# Side-chain replacements in a minibinder against bacterial acylphosphatase

An exposed β-strand offers backbone hydrogen bonds to a partner, but that partner must also accommodate the mixture of oily and charged side chains around it. This site on bacterial acylphosphatase posed that problem, with a helix and a loop flanking the strand.

Target sequence: MTATWQIVVHGLVQGVGFRAACVVEARRIGLAGWVRNRRDGTVEAIAHGEAEQLLALCEWMRQGPPGAQVSSCDVDRTWVAELPLKGFEQRASI

Starting 91-residue minibinder: REVRITFRDRYRGPPIRFRFPLPRRGGRRRENDVTAEDLVAIALIIKRAGVDFSEDSPNFKRLLRIAEELDPSPGAQRRFVRRLRRIARSR

Predicted starting complex, target first:
């Protein structure tokens, strides 16, 4: 049984290699989805997988790569098409 | 109406805030309503925080009631109870 979460990290999280590191970590965990920067200065991930996998990504995102200073991490149930996400990738900023 | 949990490791950094919408009782299911897998994640968070999650605890019973609202079928309930018991017994 799987879920899809929106995970948004706040703080000094852009310009520190967060997205690239997140792709590596999400793939190691085995999650599907994507990560992108947002215009408000946050980093947003959409991740699909099992509860344990999703929690592992959240815990990693709380810390981020060296150079990141994460102040909080918001997790919401997200509206995403029911089509399965395949792989994990970096997406264009919005 | 939502399930809200703030996970904070007493030795570590920023909080994780979970905000999972609960479906309205008797209402139409929404795309972003909490799922059974979300409830399992919530159970794991409660267990890791060191909060009472024994089978008789209020948290365990609350998650069962929510799961029953999501899918009242006896088979689904049995599977969900089994998953929660595994979490409650883990060390």
């Amino acid at each position: 049984m799987t879920a899809t979460w929106q995970i948004v990290v706040h703080g000094l999280v852009q310009g520190v290699g967060f997205r690239a590191a997140c792709v590596v970590e999400a793939r190691r965990i085995g999650l599907a989805g994507w990560v992108r920067n947002r215009r408000d200065g946050t980093v947003e991930a959409i991740a699909h997988g099992e509860a344990e996998q999703l929690l592992a990504l959240c815990e990693w995102m709380r810390q981020g790569p060296p150079g990141a200073q994460v102040s909080s991490c918001d997790v919401d149930r997200t509206w995403v098409a029911e089509l399965p996400l395949k792989g994990f990738e970096q997406r264009a900023s919005i | 109406r939502e399930v809200r949990i703030t996970f904070r490791d007493r030795y570590r950094g920023p909080p994780i805030r979970f905000r999972f919408p609960l479906p309205r009782r008797g209402g139409r299911r929404r795309e972003n309503d909490v799922t059974a897998e979300d409830l399992v994640a919530i159970a794991l968070i409660i267990k890791r925080a060191g909060v009472d999650f024994s089978e008789d605890s209020p948290n365990f019973k609350r998650l069962l009631r929510i799961a029953e609202e999501l899918d009242p079928s006896p088979g689904a309930q049995r599977r969900f109870v089994r998953r929660l018991r595994r979490i409650a017994r883990s060390r």

Initially, the binder's second strand paired with target C73 and V75, while its first helix lay against target W5, A51 and L55. All structures and binding effects described here were inferred by computation, not observed in experiments. Each variant was made from, and compared with, the best design so far, called the template.

## P14K

Basically, P14K pushed predicted binding sharply upward. In the binder's second strand, proline had rested against target R62, V70 and S71. Lysine gave up R62 but hydrogen-bonded to the V70 backbone, and binder R19 gained a backbone bond to target R77. A flexible hydrogen-bond donor may have let the strand settle better. This variant became the template.

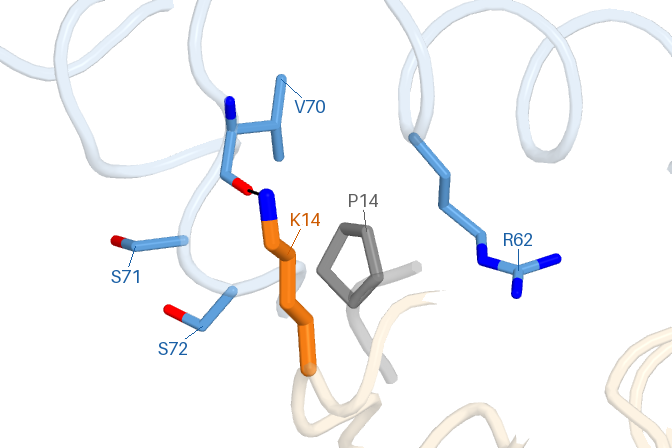
P14K beside target R62, V70, S71 and S72, with the old side chain gray, the new one orange and target residues blue. Throughout, dashed lines are the polar contacts of just the one model drawn; a bond that most other predictions lack is treated as absent in the text.

## R48K

Introduced into the binder's first helix, R48K was a major setback for predicted binding. Arginine had formed a salt bridge with target E59, which lysine scarcely reached. Since the charge was unchanged, arginine's length and broad guanidinium group probably mattered.

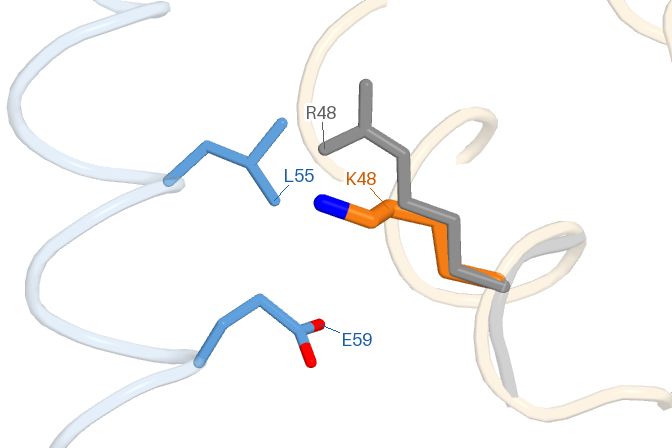
R48K with target L55 and E59.

## F18R

Per the model, F18R probably impaired recognition of the target severely. Phenylalanine in the second strand had covered target V75, and the variant could not be placed reliably. A charge was plausibly unwelcome on this nonpolar patch.

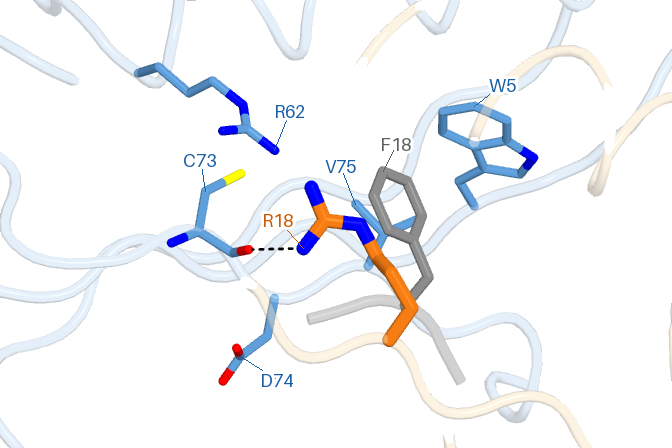
F18R with target W5, R62, C73, D74 and V75.

## R19K/D33I

After R19K/D33I, the predicted affinity was much lower. Strand position 19 lost its salt bridge to target D76 and its backbone bond to target R77, while loop position 33 kept its own bond to R77. The bridge from binder R48 to target E59 also disappeared. This variant could not separate the two replacements' effects.

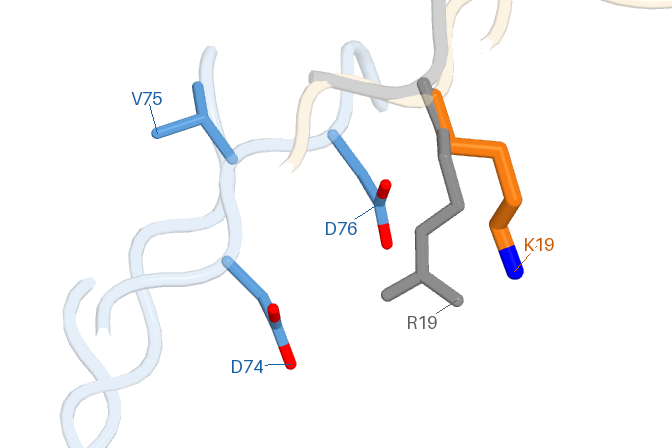
R19K with target D74, V75 and D76.

## D33E

The binder with D33E was predicted to underperform the template. Both acids made a backbone hydrogen bond to target R77, but neighboring binder N32 lost contact with target W79. The longer side chain may have shifted the loop.

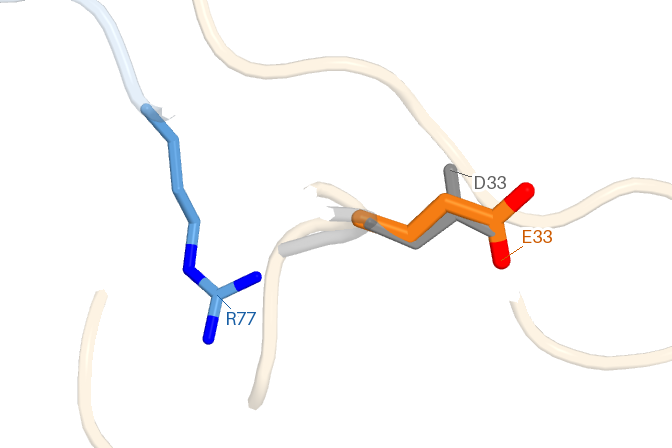
D33E beside target R77.

## D38N/A41T

Basically, D38N/A41T drove computed binding steeply downward. In the binder's helix, D38 had hydrogen-bonded to target W5 and paired with target R77, while A41 sat against W5. No dependable complex emerged for the variant. Lost charge, crowding by the branched threonine, or both could have been responsible.

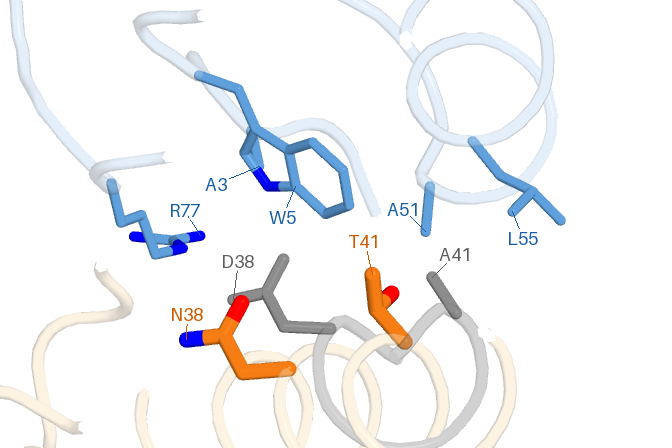
D38N/A41T laid onto the earlier design's pose, with target A3, W5, A51, L55 and R77.

## P15L

Introduced into the second strand, P15L improved predicted binding. Leucine kept proline's backbone bond to target C73 and its contact with S72, and added a backbone bond to target S71. Proline lacks an amide hydrogen, so replacing it probably extended the strand pairing. Binder K14 also moved its hydrogen bond from target V70 to R62. This variant became the template.

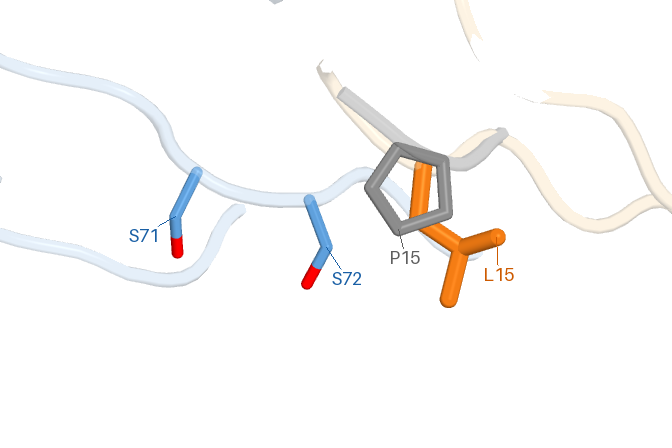
P15L with target S71 and S72.

## R17N/R19S

Per the model, R17N/R19S probably weakened recognition of the target. The strand's arginines had formed salt bridges with target D74 and D76. The shorter, neutral residues lost these, along with position 19's backbone bond to target R77. Most of the pairing survived, suggesting that complementary charge added something beyond it.

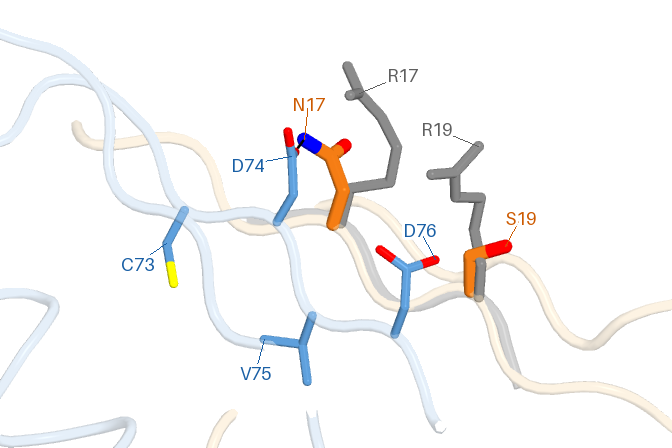
R17N/R19S with target C73, D74, V75 and D76.

## K14F/R17W

After K14F/R17W, the expected affinity fell greatly. Binder K14 had donated a hydrogen bond to the target's R62 backbone, and binder R17 had paired with target D74. Bulky aromatics seemed poor substitutes in these polar roles, although the variant's placement was too uncertain to reveal new contacts.

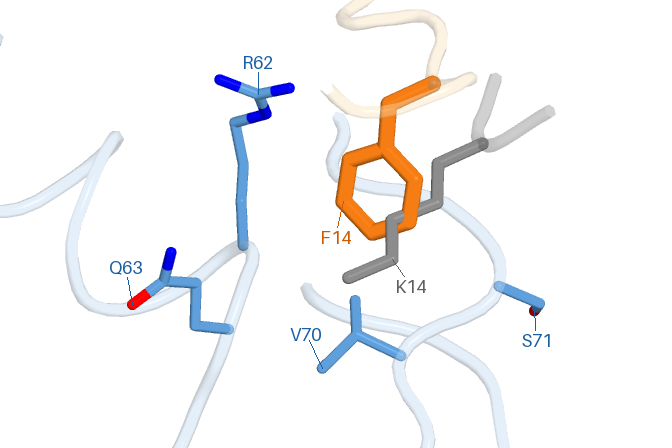
K14F with target R62, Q63, V70 and S71.

## F20Q

The binder with F20Q fell far short of the template in predicted binding. The strand's phenylalanine had nestled against target W5, V75, D76 and R77, whereas glutamine yielded no trustworthy arrangement. A polar amide probably could not replace the ring's broad nonpolar face.

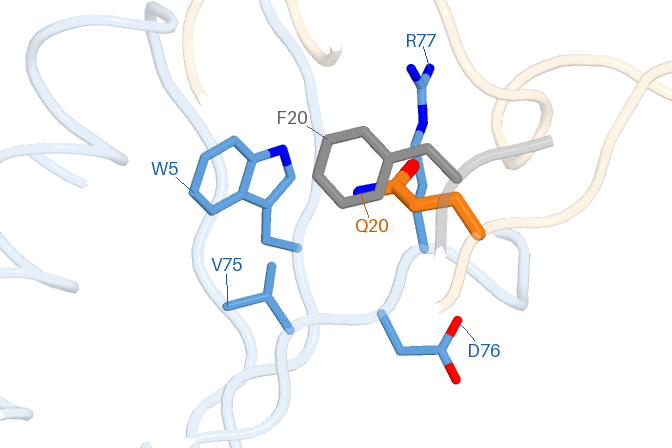
F20Q with target W5, V75, D76 and R77.

## K14Q/F18L

Basically, K14Q/F18L pushed modelled binding strongly upward. Where lysine had bonded to the target's R62 backbone, glutamine also hydrogen-bonded to the R62 side chain and V70 backbone, and touched S71. Its amide can both donate and accept, which may suit this spot. Leucine preserved the nonpolar contact with target V75. Neither replacement was tested alone, and both entered the template.

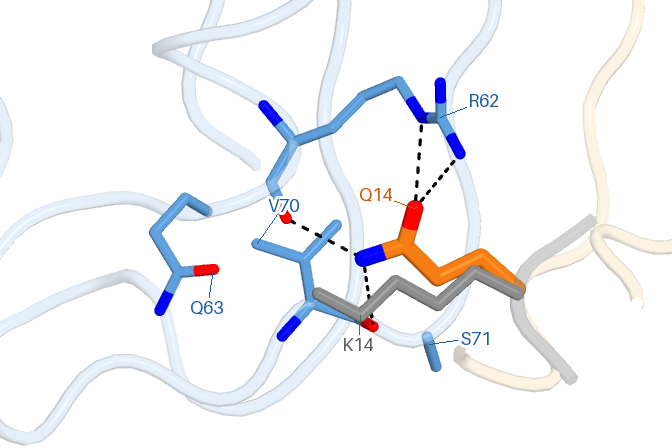
K14Q with target R62, Q63, V70 and S71.

## P21Y/D38N

Introduced together, P21Y/D38N dealt predicted binding a large setback. Strand position 21 moved its contact from target R77 to T78. Asparagine hydrogen-bonded to R77 but lost aspartate's salt bridge and its bond to target W5, and binder F20 came away from target W5 and V75. Either replacement could have disturbed this cluster.

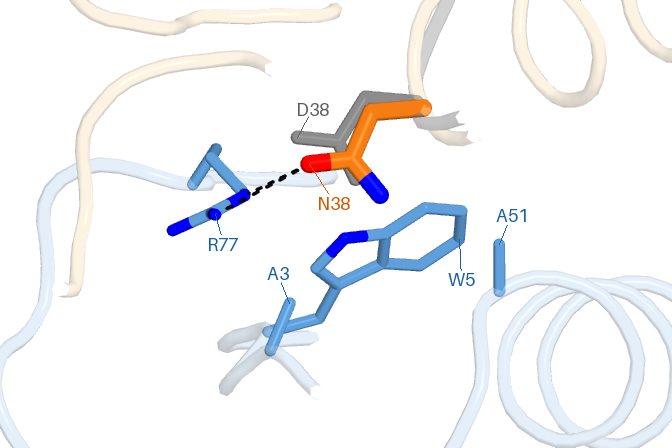
D38N with target A3, W5, A51 and R77.

## R12Q/I16L

Per the model, R12Q/I16L probably left recognition intact. Glutamine in the binder's loop kept a hydrogen bond to target Q63 but lost the one to the R62 backbone. Leucine, like isoleucine, lay against target R62, and also reached C73. These changes may have been minor or offsetting, and the template was retained.

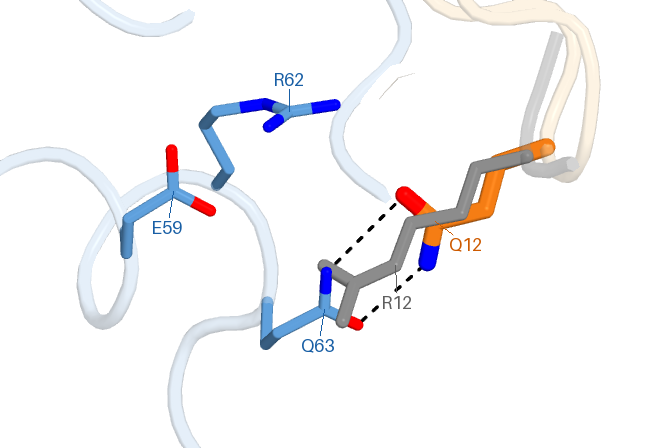
R12Q with target E59, R62 and Q63.

## R12H/D38N

After R12H/D38N, the computed affinity was far lower. Histidine only grazed target Q63, and asparagine only grazed target R77, leaving the former hydrogen bonds and salt bridge unmade. Every variant containing D38N had fared badly, which implicated the lost acid without isolating it.

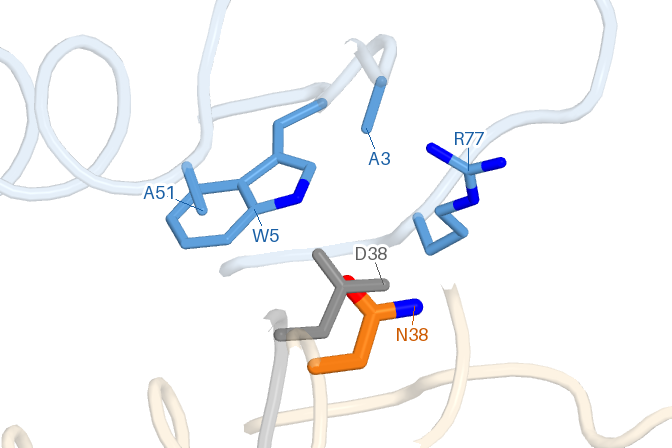
D38N near target A3, W5, A51 and R77.

## L15W

The binder with L15W roughly matched the template in predicted binding and was not adopted. Tryptophan kept the backbone bonds to target S71 and C73 and the contact with S72. This supported the idea that position 15 contributed mainly through its backbone.

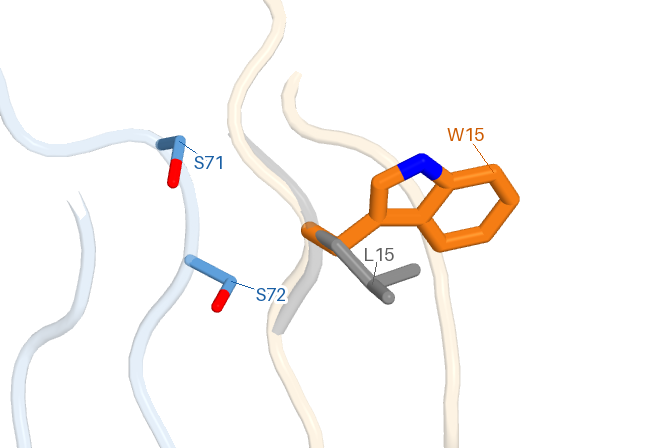
L15W with target S71 and S72.

## R19K

Basically, R19K moved predicted binding neither up nor down, and the template stayed. Lysine preserved the salt bridge to target D76 and the backbone bonds to V75 and R77. The earlier loss with R19K/D33I therefore probably came from D33I or the combination, although the template had since changed.

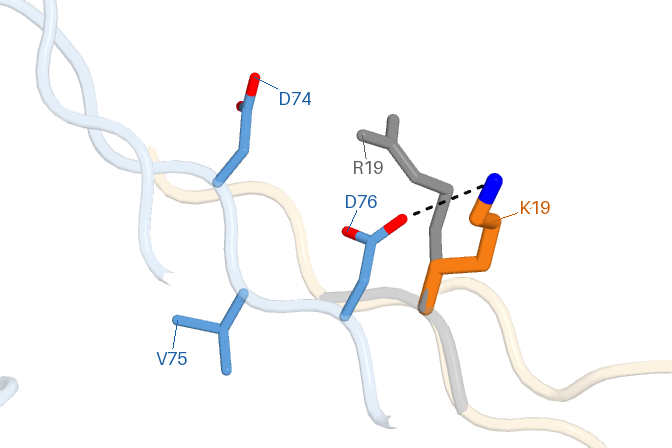
R19K near target D74, V75 and D76.

## R12K

Introduced into the binder's loop, R12K was neutral for predicted binding and was not carried forward. Lysine held the hydrogen bond to target Q63 and dropped the one to the R62 backbone, which again appeared dispensable.

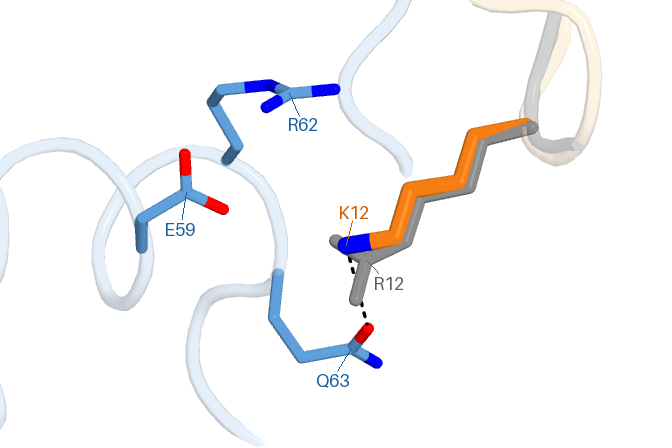
R12K with target E59, R62 and Q63.

## F20L/R29L

Per the model, F20L/R29L probably impaired recognition. Binder L20 still touched target R77 but no longer reached W5 or V75. R29L removed a positive loop charge near R77, yet binder E31 and N32 lost contacts along target R77 to W79. Any relief from repulsion was apparently outweighed.

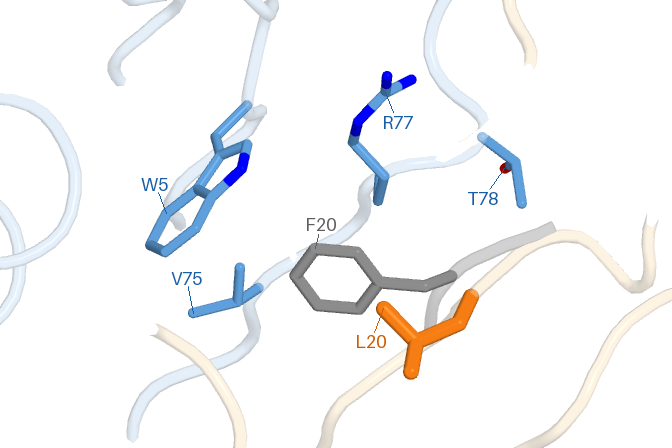
F20L with target W5, V75, R77 and T78.

## L15P/F20L

After L15P/F20L, the predicted affinity was lower. Proline forfeited the backbone bond to target S71, and leucine at position 20 again missed target W5 and V75. Both losses echoed earlier variants, but their shares could not be separated.

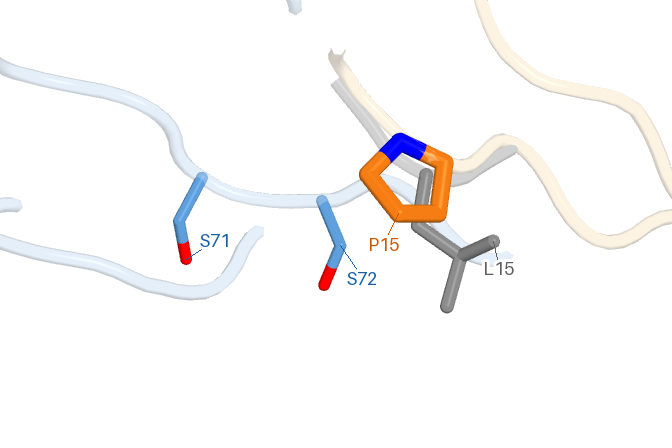
L15P with target S71 and S72.

## The resulting design and the target's preferences

The best design carried P14Q/P15L/F18L relative to the start. It was predicted to bind far better, with a confidently modelled interface.

Final sequence: REVRITFRDRYRGQLIRLRFPLPRRGGRRRENDVTAEDLVAIALIIKRAGVDFSEDSPNFKRLLRIAEELDPSPGAQRRFVRRLRRIARSR

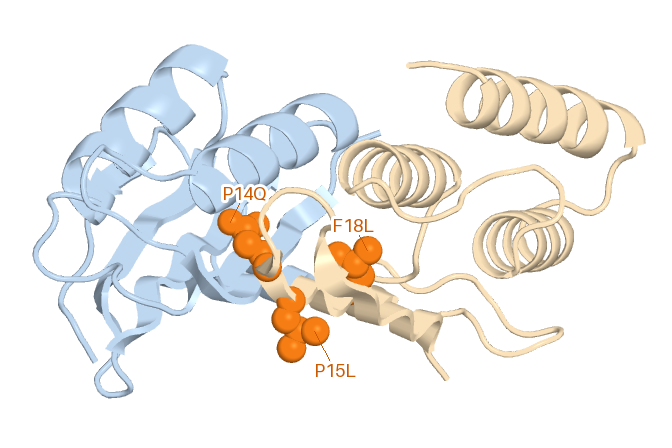
The final complex, with the target pale blue, the binder pale orange and side chains that differ from the start as orange spheres.

The predictions favored a binder strand paired along target S71 to R77. Within it, they preferred a polar hydrogen-bonding residue at position 14, glutamine in the best design, and a free backbone NH at 15, where leucine and tryptophan served equally. Positive side chains at binder 17 and 19 complemented target D74 and D76. Target V75 and W5 were best covered by a nonpolar residue at binder 18 and phenylalanine at 20.

Outside the strand, the predictions favored keeping binder D38 against target W5 and R77, small A41 beside it, D33 in the loop, and arginine at 48 to reach target E59. Binder position 12 tolerated long polar residues that still bonded to target Q63. They argued against proline at 14 or 15, arginine at 18, glutamine at 20, glutamate at 33 and lysine at 48. Asparagine at 38, leucine at 20 and aromatics at 14 and 17 also looked unfavorable, though only paired replacements supplied that evidence.